# Changing an antibody Fv against a helix-turn-helix transcriptional regulator

Our target was a helix-turn-helix transcriptional regulator from Burkholderiaceae: MNSNDDDALGALEMRMRAIVAENIRAARARRALSQDEMAELAGVHRNYLGSIEREQRNISIESLCKLALALGCEPFELLQTDFTPRRQ

We started from this Fv, numbered sequentially along each chain: VH: QVQLVQSGAEVKKPGASVKLSCKASGFTSSRLVISWVRQAPGQGLEWMGEISLRYGYTNYAQKFQGRVTITADTSTSTAYMELSSLRSEDTAVYYCARSLFKPPPSPYTRGTFYLESWGQGTLVTVSS VL: DIQMTQSPSSLSASVGDKVTITCHASQGSRYPVAWYQQKPGKAPKPLIYANSNLASGVPSRFSGGGSGADYTLTISSLQPEDFATYYCQQDYFTGFTFGQGTKVEIK

This is the structural model for those sequences.
């Protein structure tokens, strides 16, 4: 096993967990939803949502789509790093 | 329904800053999300940014990133918008508006978000 | 990027006419559309949210619709109080994008 490949993969996964967590927190805050309310609307378990927002779990594609529908946004928006570049 | 009352008109010189206020009544501040929208004379509406009062999260339109700062005081249910480095093209009426999220009624429909209640607007004039 | 293009930019019509305003979304039908009415010197008021739902207190002569990336606001029988500028708006993930507006003048 190449340790450089493992280091790069791990760093990328950690960065993506942080991006998803921040996007979900921001989107939920924008809609004035608690974690409990968000989980209920999306049909996901509250503990699962909480672990995603704490950057402790990879989000499944299914859960990403459930959250996006409940939030009224696109799944790809929960993966992006910048909320403002649409005008540029 | 939420009522939004904005601070009075301002006249500023280029290069100055302006800080406008928007006081909400009729609801607790923990549920308020306030947007700021401006309208230059004879022009359309332009969204500037928002704040979630409960969570303190802010989001700014890219055009205003670096010049706009939106804050809130939850104890008074008041949002503030500060625009710096003013230019003549910043002459506009500045509105605050309550963003209301309508959650989806079922798993196969989308939640929606619109500007439900608007303040009366504040004219800011930037002239030499 | 998200752009909302309204047509026409202005129109003149008589009381009783059916008026239709179109809003084209550059990102297709991905995001719901709201419609606002603004009278001179006043703040905008919501008319329609989520493409077709009437906001509270809005007369039933107003309706929203459309297909694909083209959204419509229809006034089935124009009244004198409907003289105003109308804006469409898409709710985007990190904010709102407005159309440029349509001014409705009554002949």
């Amino acid at each position: 096993m190449n340790s450089n490949d493992d280091d790069a993969l791990g760093a990328l996964e950690m960065r993506m967990r942080a991006i998803v967590a921040e996007n979900i927190r921001a989107a939920r805050a924008r809609r004035a939803l608690s974690q409990d309310e968000m989980a209920e609307l999306a049909g996901v378990h509250r503990n699962y949502l909480g672990s995603i927002e704490r950057e402790q779990r990879n989000i499944s594609i299914e859960s990403l789509c459930k959250l996006a529908l409940a939030l009224g946004c696109e799944p790809f928006e929960l993966l992006q790093t910048d909320f403002t570049p649409r005008r540029q | 329904q939420v009522q939004l009352v904005q601070s009075g008109a301002e006249v500023k010189k280029p290069g100055a800053s302006v800080k406008l206020s928007c006081k909400a009544s009729g609801f607790t501040s923990s549920r308020l999300v306030i947007s700021w929208v401006r309208q230059a004379p004879g022009q359309g509406l332009e969204w500037m940014g928002e704040i979630s009062l409960r969570y303190g999260y802010t989001n700014y339109a890219q055009k205003f990133q670096g010049r706009v700062t939106i804050t809130a005081d939850t104890s008074t249910s008041t949002a503030y918008m500060e625009l710096s480095s003013l230019r003549s093209e910043d002459t506009a009426v500045y509105y605050c508006a309550r963003s209301l999220f309508k959650p989806p009624p079922s798993p196969y429909t989308r939640g929606t978000f619109y500007l439900e209640s608007w303040g009366q607007g504040t004219l800011v004039t930037v002239s030499s | 990027d998200i752009q909302m293009t309204q047509s026409p930019s202005s129109l003149s019509a008589s009381v009783g006419d059916k008026v239709t305003i179109t809003c084209h979304a550059s990102q297709g039908s991905r995001y719901p559309v709201a419609w606002y009415q603004q009278k001179p010197g006043k703040a905008p008021k919501p008319l329609i949210y989520a493409n077709s739902n009437l906001a509270s207190g809005v007369p039933s002569r107003f309706s929203g619709g459309g297909s694909g990336a083209d959204y419509t606001l229809t006034i089935s029988s124009l009244q004198p109080e409907d003289f105003a500028t109308y804006y469409c708006q898409q709710d985007y993930f990190t904010g709102f994008t407005f159309g440029q507006g349509t001014k409705v003048e009554i002949k």

Every structure and binding outcome here was predicted by computer, and none was measured.

## Heavy Arg110 to Tyr and light Phe93 to Ile

Our first candidate combined heavy Arg110 to Tyr with light Phe93 to Ile, and its estimated affinity was close to that of the parent sequence, meaning the best design so far.

In CDR-H3, tyrosine gave up arginine's salt bridge to target Glu74 and its hydrogen bonds to the target backbone, resting against Leu69 and Gly72. In CDR-L3, isoleucine kept target Ala27, Glu77 and Phe83 but lost Asn23, Cys73 and Leu78. A new salt bridge from heavy Arg54 to target Glu37 may have compensated. We kept the starting sequence.

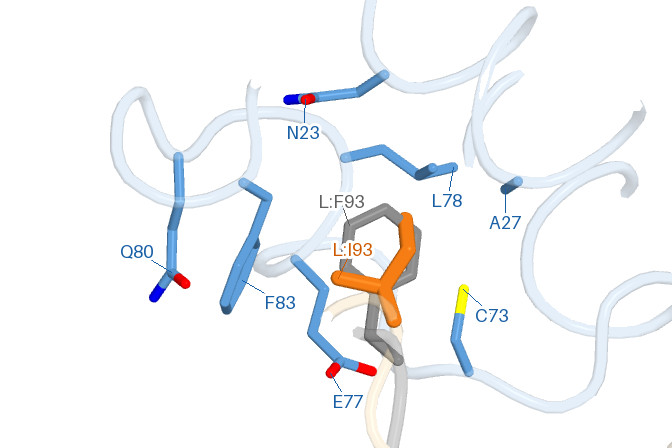
Light Phe93 to Ile, with the old side chain gray, the new one orange, and target residues including Ala27, Glu77 and Phe83 blue. Only one of the repeated predictions is pictured each time, with dashes for its possible hydrogen bonds; the text follows the consensus of the predictions, so the two can differ.

## Heavy Ser52 to Phe and heavy Arg110 to Tyr

Heavy Ser52 to Phe with heavy Arg110 to Tyr was predicted to make a far poorer binder.

Ser52, in CDR-H2, had hydrogen-bonded to the backbone of target Ala29. This candidate could not be placed reliably, so we had no new contacts to read. Since Tyr110 had been tolerated before, crowding by the phenyl ring seemed the likelier cause.

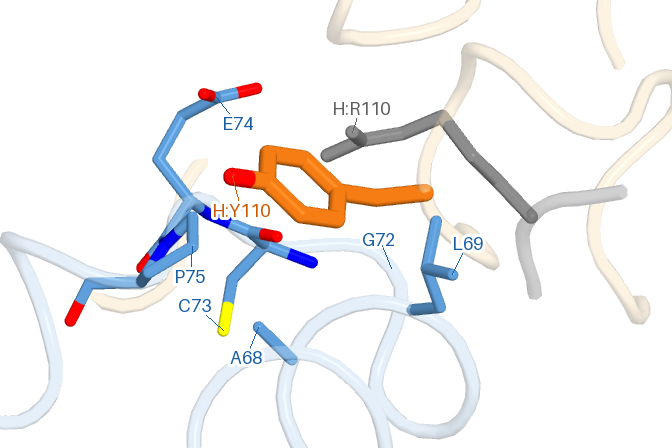
Heavy Arg110 to Tyr, overlaid on the parent's pose near target Leu69, Gly72 and Glu74.

## Light Arg30 to Tyr and light Asp91 to Tyr

In our screen, light Arg30 to Tyr with light Asp91 to Tyr was predicted to weaken binding sharply.

Light Arg30, in CDR-L1, had lain against target Glu74 and Phe76, while light Asp91, in CDR-L3, had formed a salt bridge with the target's own Arg30. Again, no trustworthy pose emerged. Replacing that acid with a bulky neutral ring was a plausible cause, though neither change was isolated.

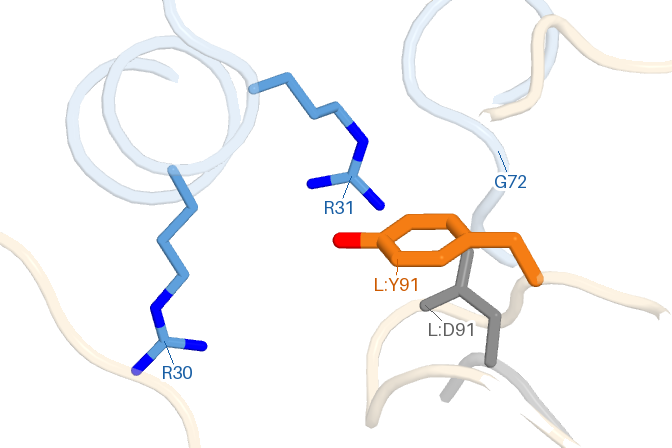
Light Asp91 to Tyr, with target Arg30, Arg31 and Gly72.

## Heavy Phe113 to Trp

With heavy Phe113 to Trp, estimated affinity stayed near that of the parent sequence.

This CDR-H3 phenylalanine had leaned on target Arg30, and tryptophan leaned on target Arg31 instead. Aromatic rings sit well against arginine, so one contact apparently replaced a similar one. The change was not kept.

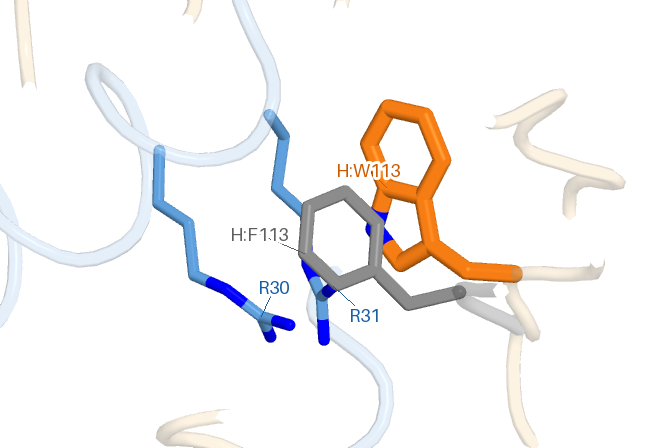
Heavy Phe113 to Trp, beside target Arg30 and Arg31.

## Heavy Tyr57 to Val and heavy Arg110 to Lys

Heavy Tyr57 to Val with heavy Arg110 to Lys was predicted to leave the binder about as good as before.

In CDR-H2, tyrosine had covered target Ala26 and Ala29, whereas valine only grazed Ala29. Lysine preserved the salt bridge to target Glu74 but lost the backbone hydrogen bonds. Heavy Arg54 again reached target Glu37, perhaps offsetting the losses. The parent sequence stood.

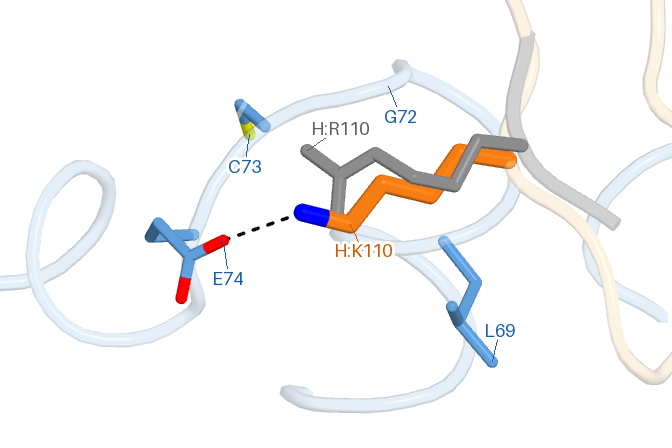
Heavy Arg110 to Lys, with target Gly72, Cys73 and Glu74.

## Light Arg30 to Lys

Light Arg30 to Lys was predicted to leave binding essentially unchanged.

Lysine kept the positive charge and the contact with target Glu74 but let go of Phe76, suggesting that this contact mattered little. We stayed with the starting sequence.

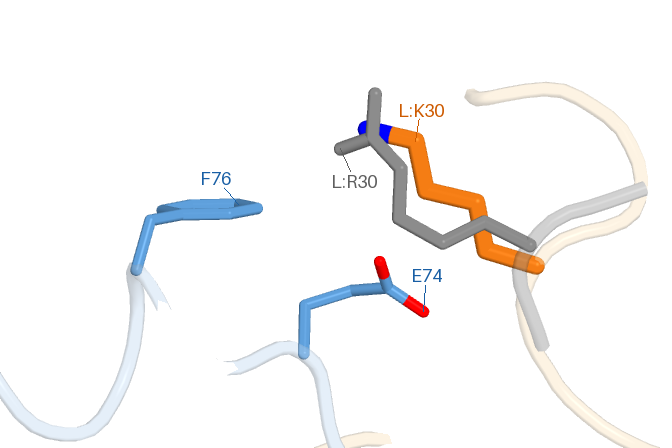
Light Arg30 to Lys, near target Glu74 and Phe76.

## Heavy Gly111 to Ala

For heavy Gly111 to Ala, estimated affinity was higher than that of the parent sequence.

This CDR-H3 residue kept its backbone hydrogen bond with target Leu69, and the new methyl group met target Ala70. Alanine probably added packing without disturbing that bond, and may have steadied the loop. Elsewhere, heavy Arg54 gained a salt bridge to target Glu37, while heavy Phe101 left target Arg31 and Leu33. This candidate became the parent sequence.

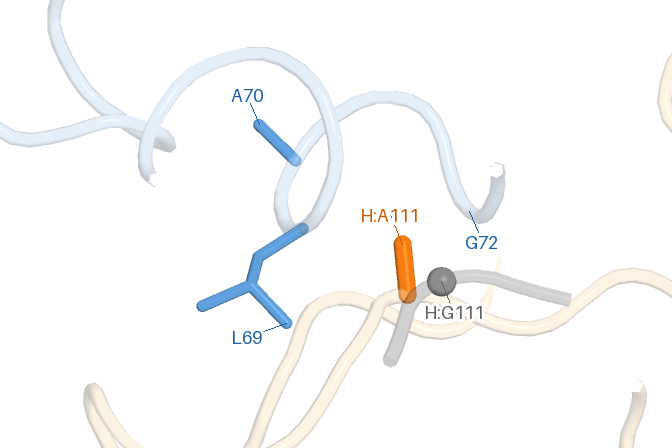
Heavy Gly111 to Ala, with target Leu69, Ala70 and Gly72.

## Heavy Tyr57 to Arg

Against the new parent sequence, heavy Tyr57 to Arg was predicted to give a poorer binder.

Tyrosine had rested on target Ala26, Ala29 and Arg30. Arginine kept the alanines and added a salt bridge to target Glu22, but the pose shifted. The new charge pair apparently did not repay that rearrangement, and tyrosine stayed.

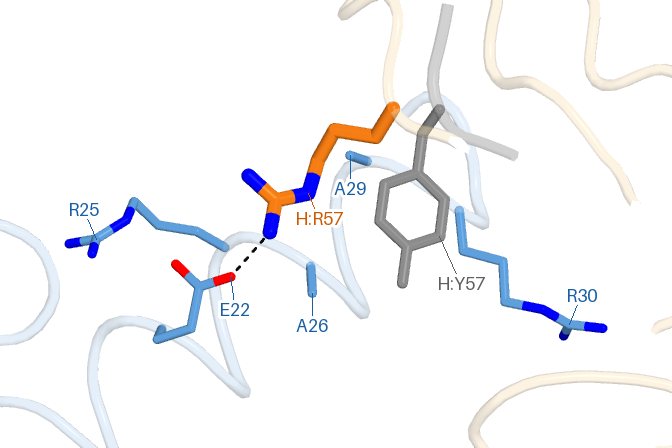
Heavy Tyr57 to Arg, with target Glu22, Ala26, Ala29 and Arg30.

## Light Tyr31 to Ile and light Phe96 to Met

Light Tyr31 to Ile with light Phe96 to Met was predicted to weaken binding.

Tyr31, in CDR-L1, had lain against target Glu77 and hydrogen-bonded to it. Isoleucine, lacking a hydroxyl, merely brushed target Glu74. Light position 96 hardly reached target Arg30 with either side chain, so the lost tyrosine was the likelier explanation.

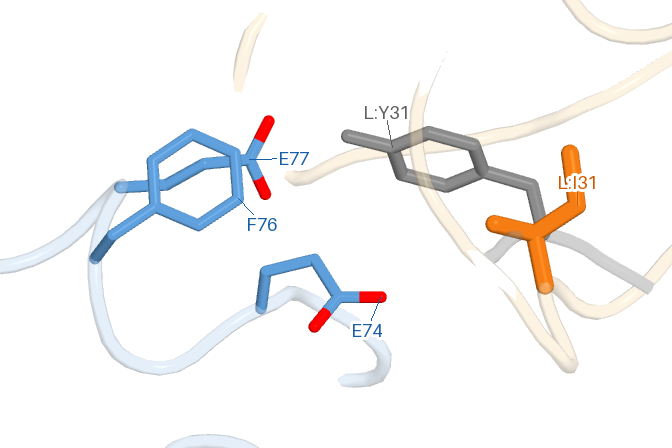
Light Tyr31 to Ile, near target Glu74, Phe76 and Glu77.

## Heavy Phe101 to Leu and heavy Ser106 to Gly

Heavy Phe101 to Leu with heavy Ser106 to Gly raised the estimated affinity above that of the parent sequence.

The contacts of these CDR-H3 residues did not explain the gain. Phenylalanine had pressed against target Leu41, leucine only skimmed Leu33 and Leu41, and heavy position 106 had no lasting contact before or after. Both changes joined Ala111 in the parent sequence.

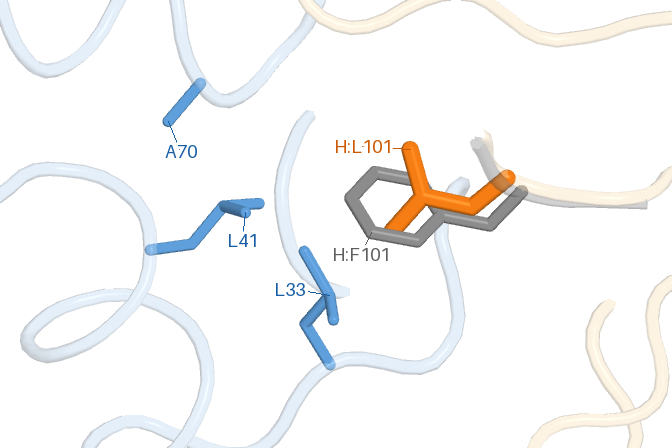
Heavy Phe101 to Leu, with target Leu33, Leu41 and Ala70.

## Heavy Tyr108 to Ile and heavy Phe113 to Gln

Heavy Tyr108 to Ile with heavy Phe113 to Gln was predicted to produce a weaker binder.

Position 108, in CDR-H3, remained at the fringe of target Leu69. Glutamine still met target Arg31, but without an aromatic face, and heavy Arg110 lost its hydrogen bond to the backbone of target Cys73. Losing either ring could have contributed.

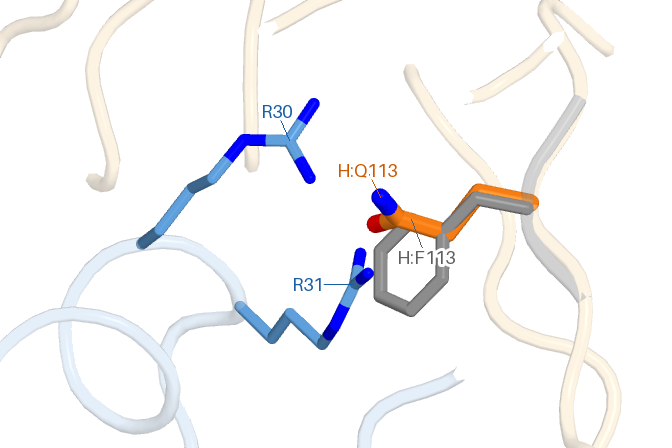
Heavy Phe113 to Gln, beside target Arg30 and Arg31.

## Heavy Ser52 to Thr and heavy Tyr108 to Leu

Our screen predicted that heavy Ser52 to Thr with heavy Tyr108 to Leu would weaken binding greatly.

Threonine touched target Arg30 and Ala32 but, despite its hydroxyl, lost serine's hydrogen bond to the Ala29 backbone. Heavy Tyr57 also left target Ala26. Like the earlier phenylalanine, this suggested little spare room at heavy position 52. However, Leu108 lost the faint contact with target Leu69 and could have shared the blame.

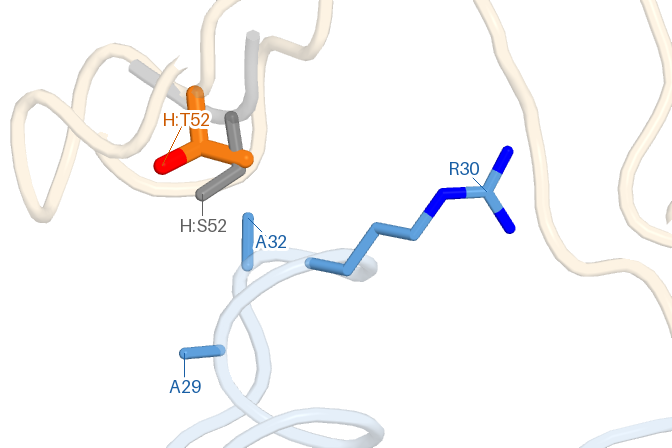
Heavy Ser52 to Thr, with target Ala29, Arg30 and Ala32.

## Heavy Tyr55 to Lys

With heavy Tyr55 to Lys, estimated affinity fell far below that of the parent sequence.

This CDR-H2 tyrosine had covered target Ala29, Ala32 and Leu33 while hydrogen-bonding to Arg28 and the Leu33 backbone. Lysine made no lasting contact. The patch seemed to need both ring and hydroxyl, and a positive charge near target Arg28 may have added to the cost.

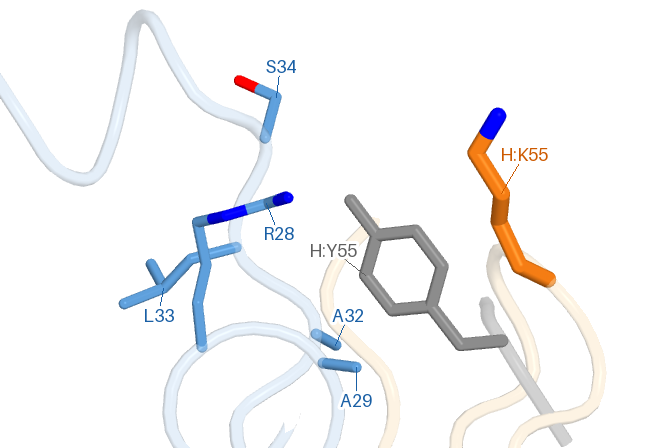
Heavy Tyr55 to Lys, with target Arg28, Ala29, Ala32 and Leu33.

## Heavy Thr109 to Ser and light Phe96 to Val

Heavy Thr109 to Ser with light Phe96 to Val was predicted to make a better binder.

Before and after, heavy position 109 in CDR-H3 only grazed target Leu69, as light position 96 in CDR-L3 did target Arg30. Elsewhere, heavy Arg54 gained target Ser34 and heavy Phe113 gained target Leu71, while some contacts with target Cys73 and Glu77 were lost. The smaller side chains may have let the loops resettle, though neither could be credited alone. Both entered the parent sequence.

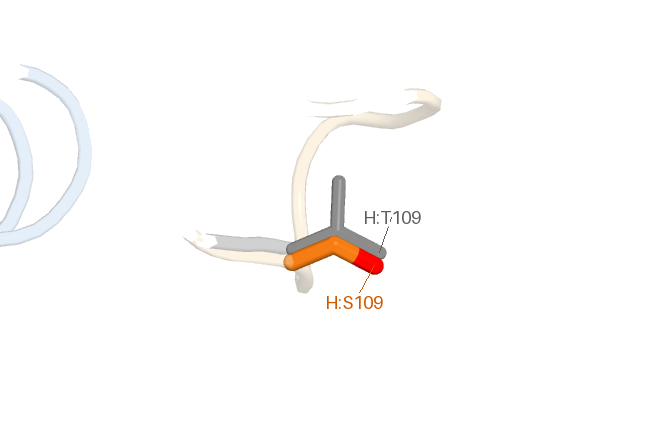
Heavy Thr109 to Ser, with no target residue near enough to draw.

## Heavy Tyr57 to Glu and heavy Ala111 to Tyr

Heavy Tyr57 to Glu with heavy Ala111 to Tyr was predicted to weaken binding severely.

Glutamate formed salt bridges with target Arg25 and Arg28 but gave up Ala26 and Arg30. Tyr111 lay against target Arg31 and Leu71, losing alanine's contact with Ala70 and its backbone bond to Leu69. The new charge pairs apparently could not make up for the disturbed fit.

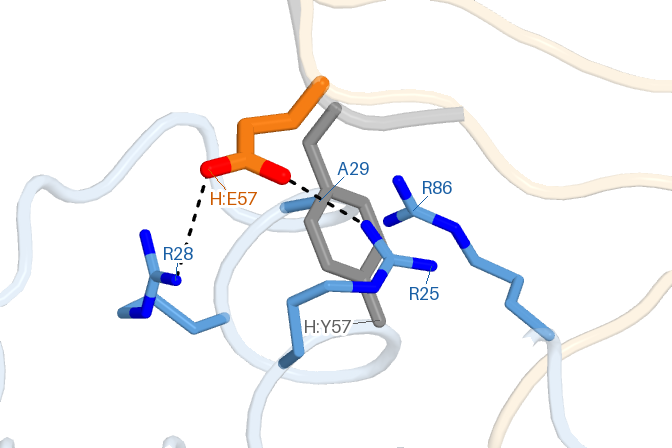
Heavy Tyr57 to Glu, with the old binder overlaid on the new pose near target Arg25, Arg28 and Ala29.

## Heavy Ala111 to Pro and light Arg30 to His

For heavy Ala111 to Pro with light Arg30 to His, estimated affinity was much lower than that of the parent sequence.

Proline still touched target Ala70, but it has no backbone NH, and the hydrogen bond with target Leu69 vanished. Heavy Phe113 also lost target Leu71. Light position 30 stayed in glancing contact with target Glu74, making proline the main suspect.

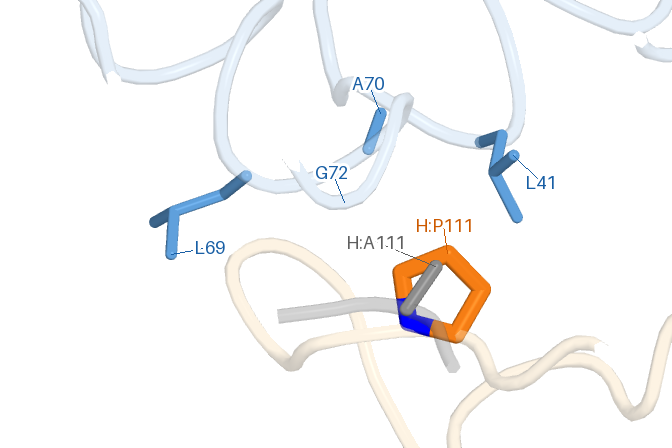
Heavy Ala111 to Pro, with target Leu69, Ala70 and Gly72.

## What the predictions favored

The best design carried heavy Phe101 to Leu, Ser106 to Gly, Thr109 to Ser and Gly111 to Ala, plus light Phe96 to Val. It had a confidently modelled interface and was predicted to bind far better than the start.

Its sequence was: VH: QVQLVQSGAEVKKPGASVKLSCKASGFTSSRLVISWVRQAPGQGLEWMGEISLRYGYTNYAQKFQGRVTITADTSTSTAYMELSSLRSEDTAVYYCARSLLKPPPGPYSRATFYLESWGQGTLVTVSS VL: DIQMTQSPSSLSASVGDKVTITCHASQGSRYPVAWYQQKPGKAPKPLIYANSNLASGVPSRFSGGGSGADYTLTISSLQPEDFATYYCQQDYFTGVTFGQGTKVEIK

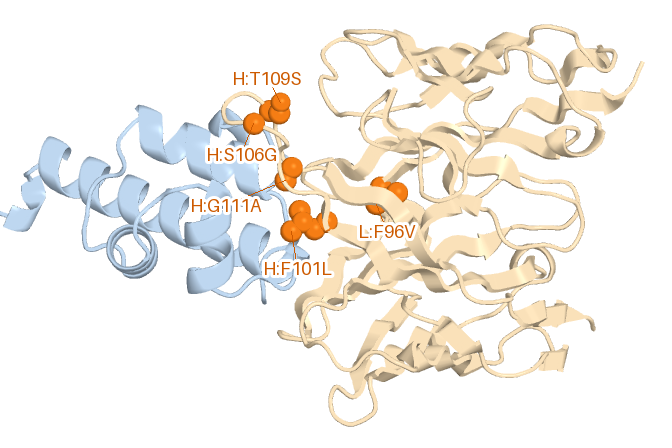
The final complex, with the target pale blue, the binder pale orange and the changed side chains as orange spheres.

So what did this target want? Around target Ala26 through Leu33, the predictions favored a small hydrogen-bonding serine at heavy 52 and, most clearly, tyrosine at heavy 55. Heavy 57 did best uncharged, with tyrosine retained and valine tolerated in a paired change.

Target Arg30 and Arg31 were met by the acids heavy Glu50 and light Asp91, and by an aromatic ring at heavy 113. Target Glu37 paired with heavy Arg31 and Arg54, and target Glu77 with the hydroxyl of light Tyr31. Heavy Arg110 and light Phe93 made broad contacts but appeared more forgiving.

Beside target Leu69 and Ala70, the predictions favored alanine at heavy 111, which added packing and kept the backbone bond. Smaller residues at heavy 101, 106 and 109 and light 96 were favored in the pairs tried, for less clear reasons.

The predictions argued against trading heavy Tyr55 or Tyr57 for the charged residues tried, even when a salt bridge appeared. Less certainly, because the changes came in pairs, they argued against enlarging heavy Ser52, putting tyrosine or proline at heavy 111, and giving up light Asp91, light Tyr31 or the rings at heavy 108 and 113.